Biochemist: The target is proteasome subunit beta: METILGIRGEDFAIVAAETTQARSIVVMKEDENKIHKINNSLVFATMGESGDTVQFTEFISKNIALYKMRNNYELSPKEAAHFTRKNLADYLRSRTPYQVNMMIAGYDEQTQKSALYFIDYLANSVEVKYSGQGYGAMFCQSIFDREYKNGLNQNEAYTILEHCVKEIQKRLVINQKNFKVAIVNKDGFKWMPDINAKNICN

The starting minibinder is: SKYSRLGVFIAHQVIDFGVPEKDLERFIKFNYRIQGQAENYDPNSDDVKLVREINRILKEEGKEAAEEKAKKVEDEVYADN

Structural biologist: All structures and effects here are computed rather than measured, with each outcome reflecting how a predicted interface scores.

Biochemist: What does Ile34Thr do in the binder's second helix?

Structural biologist: It scores below the starting design, which remains our template. Ile34 rests against target Phe118, whereas the threonine candidate cannot be placed reliably. A smaller, more polar side chain probably covers that ring less well.

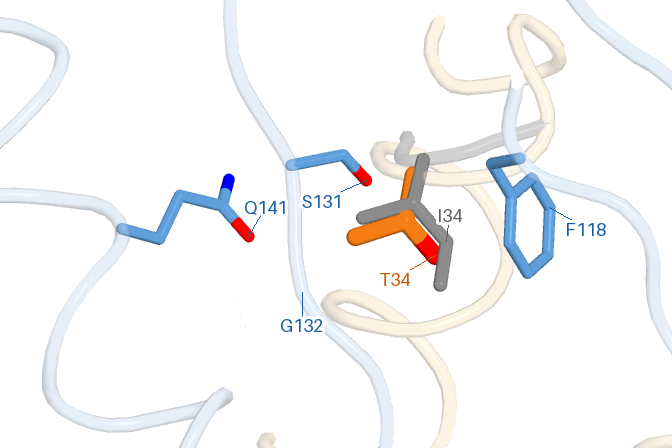
Ile34Thr overlaid on the template's pose near target Phe118, with the old side chain gray, the new orange and target residues blue. Dashes in these pictures mark polar contacts in a single prediction; some don't hold up in repeat predictions, and the text doesn't count them.

Biochemist: And Phe27Ser, in the same helix?

Structural biologist: It is predicted to impair binding. Phe27 lies against target Tyr135 and Met138, and with serine the binder's position becomes uncertain. Serine likely offers these bulky neighbours too little nonpolar surface.

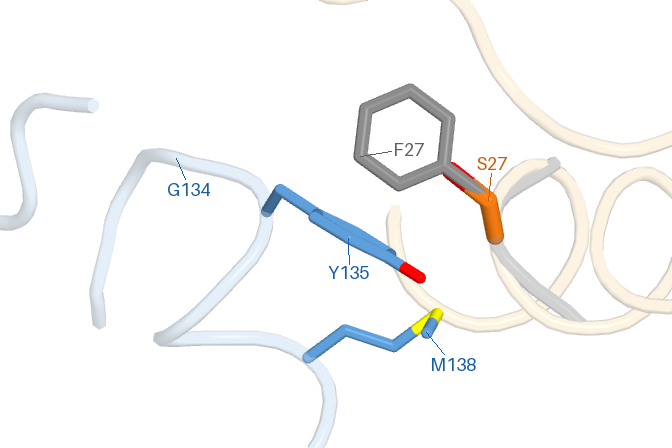
Phe27Ser overlaid on the template's pose beside target Tyr135 and Met138.

Biochemist: How does Arg33Tyr fare?

Structural biologist: The modelled interaction gets weaker. Arg33 touches target Gln141 and forms a salt bridge with Asp145. No dependable complex emerges with tyrosine, plausibly because it lacks the positive charge.

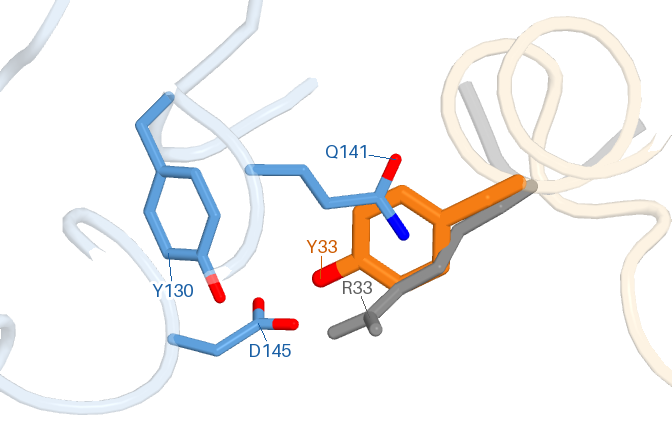
Arg33Tyr overlaid on the template's pose near target Gln141 and Asp145.

Biochemist: What about Phe17Gln, in the first helix?

Structural biologist: This candidate scores far above the template and replaces it. Phenylalanine contacts target Met1, Met47, Gly134 and Tyr135. Glutamine gives up the methionines, keeps the others and hydrogen-bonds to the Tyr135 backbone. Satisfying that polar group seems to be worth more than the lost packing.

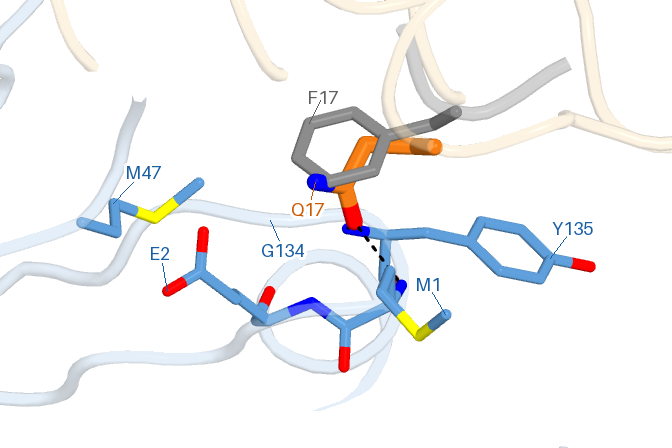
Phe17Gln among target Met1, Met47, Gly134 and Tyr135.

Biochemist: With Gln17 in place, what does Phe9Asn do?

Structural biologist: It scores about level, so the template keeps Phe9. Both side chains reach from the first helix to target Asp120, Tyr121 and Leu122, suggesting the ring is dispensable.

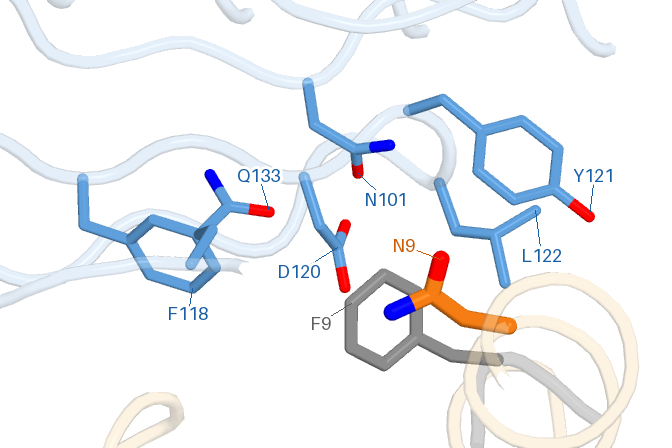
Phe9Asn beside target Asp120, Tyr121 and Leu122.

Biochemist: And Phe30Ala, in the second helix?

Structural biologist: The modelled interaction gets much weaker. Phe30 covers Ala137, Met138 and Gln141 on a target helix. Alanine's methyl group presumably cannot span that patch, and the binder's placement is unreliable.

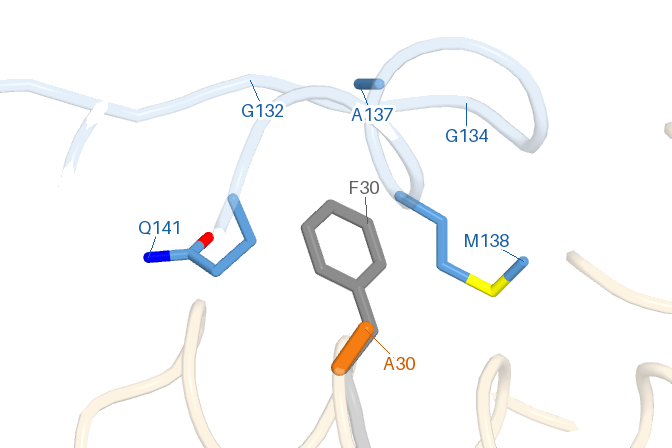
Phe30Ala overlaid on the template's pose against target Ala137, Met138 and Gln141.

Biochemist: What happens with Gln17Tyr?

Structural biologist: It scores below the template. The ring regains target Met1 and Met47, but the bond to the Tyr135 backbone disappears. Elsewhere, binder Phe9 picks up target Asn101, while binder His12 loses target Tyr121. Again, extra packing appears a poor trade for the amide's hydrogen bond.

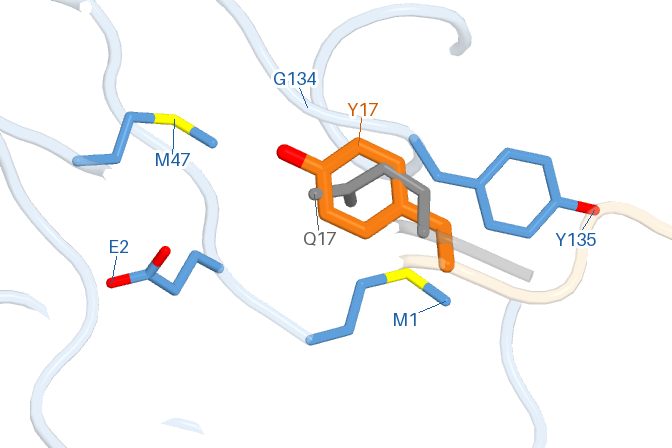
Gln17Tyr among target Met1, Met47, Gly134 and Tyr135.

Biochemist: How about Asp23Trp, early in the second helix?

Structural biologist: It is predicted to impair binding severely. Asp23 hydrogen-bonds to target Tyr135 and nestles against both it and Met138. Tryptophan leaves the arrangement uncertain, perhaps because it replaces a compact hydrogen-bond acceptor with a large ring system.

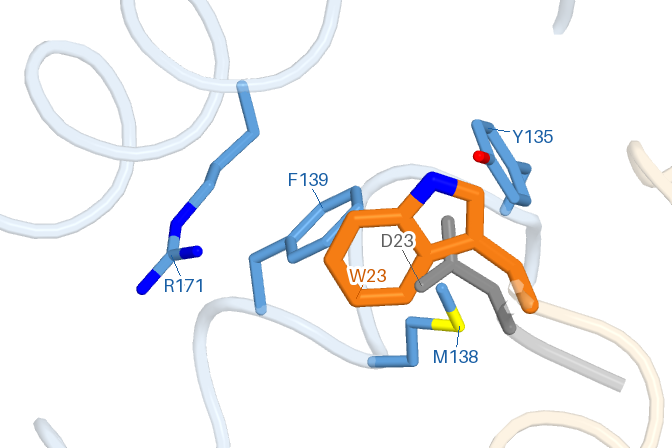
Asp23Trp near target Tyr135 and Met138.

Biochemist: Where does Phe30Leu land?

Structural biologist: It scores far below the template, with no trustworthy placement. Leucine is still hydrophobic, so the patch around target Met138 seems to need the size or flat face of phenylalanine too.

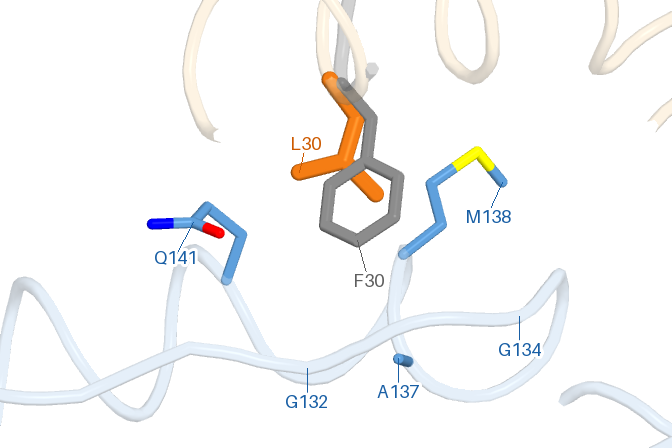
Phe30Leu overlaid on the template's pose against target Ala137, Met138 and Gln141.

Biochemist: And Arg33Phe?

Structural biologist: The modelled interaction weakens sharply, and the new contacts cannot be read reliably. Like tyrosine, phenylalanine cannot form the salt bridge to target Asp145, which supports a role for charge here.

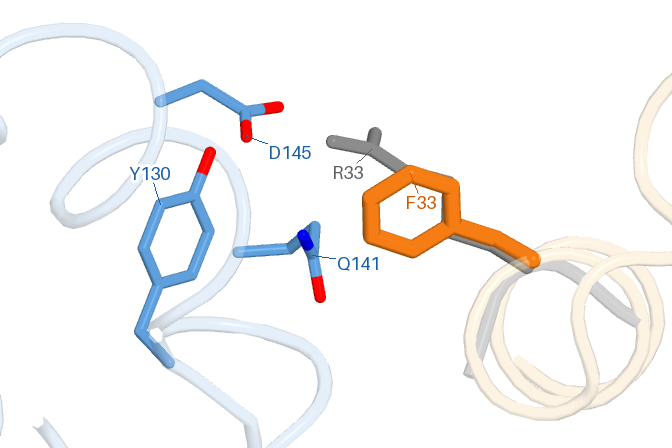
Arg33Phe overlaid on the template's pose near target Gln141 and Asp145.

Biochemist: What does Ile34Leu change?

Structural biologist: Predicted binding is essentially unchanged, and Ile34 stays. Leucine meets target Phe118 just as isoleucine does. Set beside threonine, this suggests that nonpolar bulk matters more than exact branching.

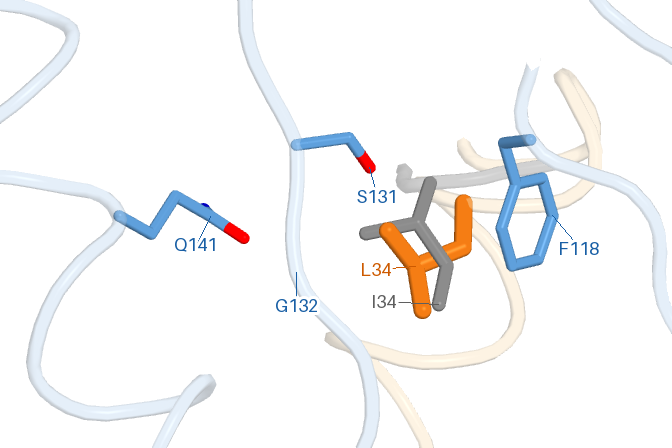
Ile34Leu beside target Phe118.

Biochemist: How does Gln17Leu compare?

Structural biologist: It scores far below the template and yields no convincing complex. Leucine is roughly glutamine's size, but its side chain cannot hydrogen-bond to the backbone of target Tyr135. Phenylalanine and tyrosine also miss that bond, pointing to the amide as the useful feature.

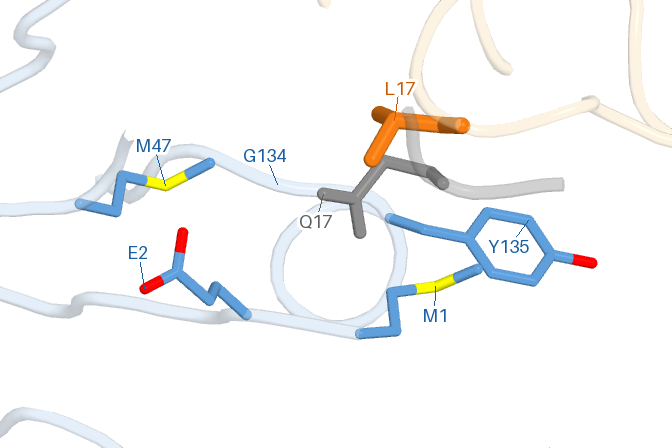
Gln17Leu near target Gly134 and Tyr135.

Biochemist: What about Asp23Met?

Structural biologist: The modelled interaction becomes much weaker, and the binder's position is unclear. Methionine is slimmer and more flexible than tryptophan, so the likely shared problem is losing the carboxylate that bonds to target Tyr135.

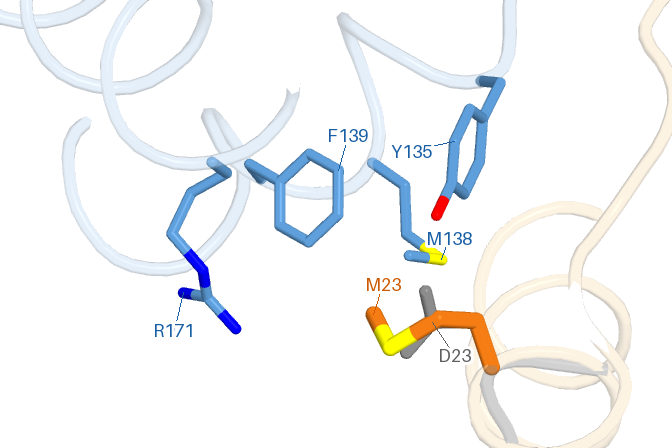
Asp23Met overlaid on the template's pose near target Tyr135 and Met138.

Biochemist: And His12Gln, in the first helix?

Structural biologist: This mutation is predicted to improve binding and joins the template. Glutamine stays against target Tyr121 but drops histidine's hydrogen bond to it. Binder Glu74, in the fourth helix, now bonds to that tyrosine instead, so the benefit may come from the exchange of partners.

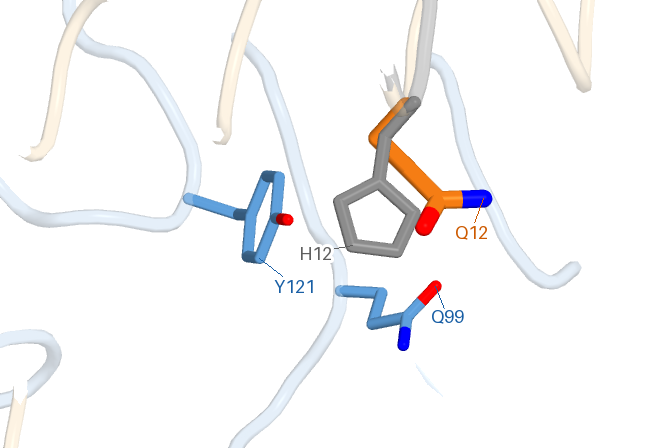
His12Gln beside target Gln99 and Tyr121.

Biochemist: What does Gln13Ile do next door?

Structural biologist: It scores far below the template and cannot be positioned with confidence. Gln13 only grazes target Met47, Asn101 and Gly134, so its contacts do not explain an effect this large.

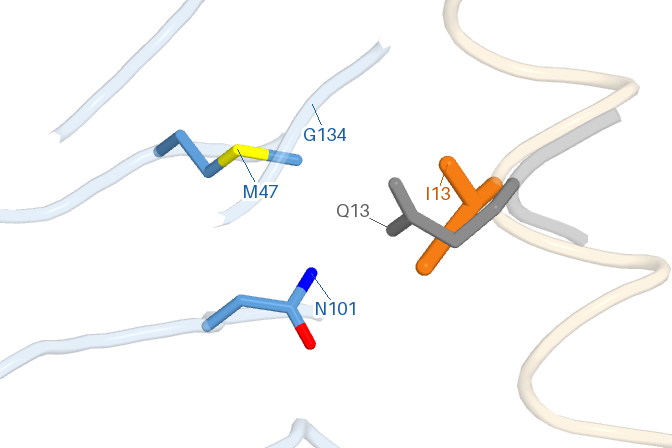
Gln13Ile near target Met47, Asn101 and Gly134.

Biochemist: How does Phe27Leu fare?

Structural biologist: It is predicted to impair binding greatly. Leucine still touches target Tyr135 and Met138, but binder Arg26 loses target Phe139, and binder Glu74 loses its bond to target Tyr121. Since neither serine nor leucine can stand in, the ring may help seat the wider interface.

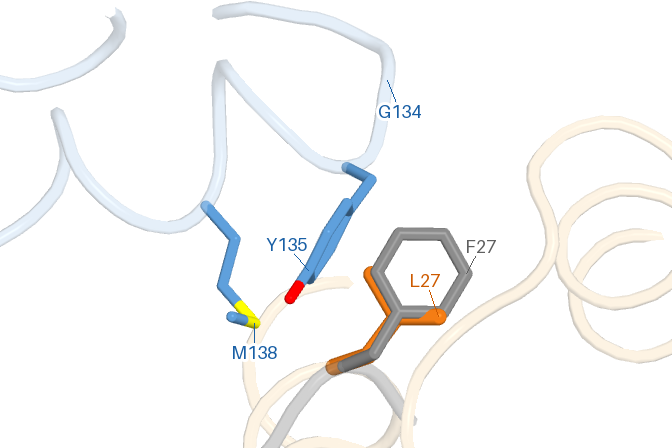
Phe27Leu against target Tyr135 and Met138.

Biochemist: And Tyr78Leu, in the fourth helix?

Structural biologist: The modelled interaction gets stronger, and this candidate becomes the template. Tyrosine contacts target Leu92 and Leu122, while leucine keeps only Leu92. Meanwhile, binder Arg5 gains a hydrogen bond to the backbone of target Leu122, and binder Glu74 settles against target Tyr121. The smaller side chain may let these residues approach while preserving a hydrophobic contact.

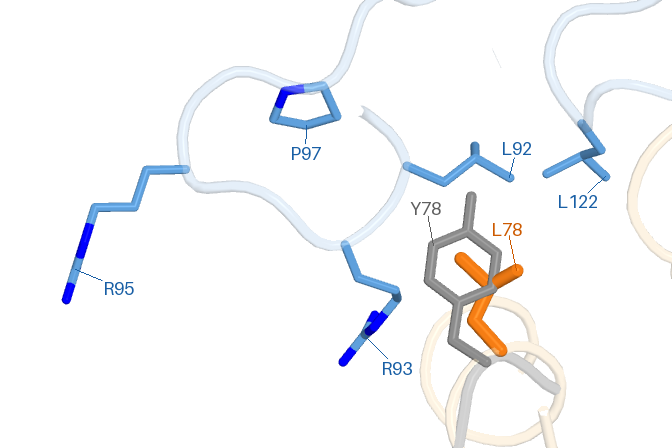
Tyr78Leu near target Leu92 and Leu122.

Biochemist: Which candidate is best overall?

Structural biologist: The one combining Phe17Gln, His12Gln and Tyr78Leu, which scores far above the start and has a confidently predicted interface: SKYSRLGVFIAQQVIDQGVPEKDLERFIKFNYRIQGQAENYDPNSDDVKLVREINRILKEEGKEAAEEKAKKVEDEVLADN

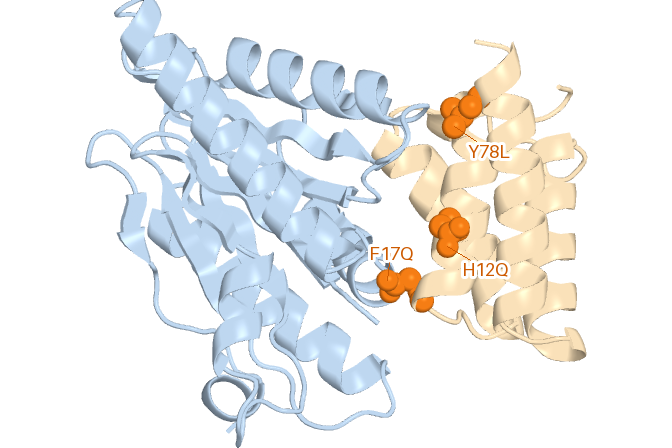
The whole complex, with the target pale blue, the binder pale orange and the side chains of Gln12, Gln17 and Leu78 as orange spheres.

Biochemist: So what does this target want from a binder?

Structural biologist: The predictions favor aromatic packing flanked by polar anchors along the target's stretch from Tyr135 to Asp145. The binder's Phe27 and Phe30 supply the rings, Asp23 hydrogen-bonds to target Tyr135, and Arg33 pairs its charge with target Asp145. At binder position 17 they favor glutamine, whose amide reaches the backbones of target Glu2 and Tyr135 in the final model.

Around target Tyr121 and Leu122, they prefer Gln12 and Leu78 on the binder, possibly because these let its Glu74 and Arg5 engage. Binder position 34 accepts isoleucine or leucine, and position 9 tolerates phenylalanine or asparagine.

For predicted binding, avoid shrinking the rings at binder positions 27 and 30, trading the polar groups at 17, 23 or 33 for hydrophobic bulk, or putting threonine at 34. Keep Gln13 too, since light contact does not mean a residue is free to change.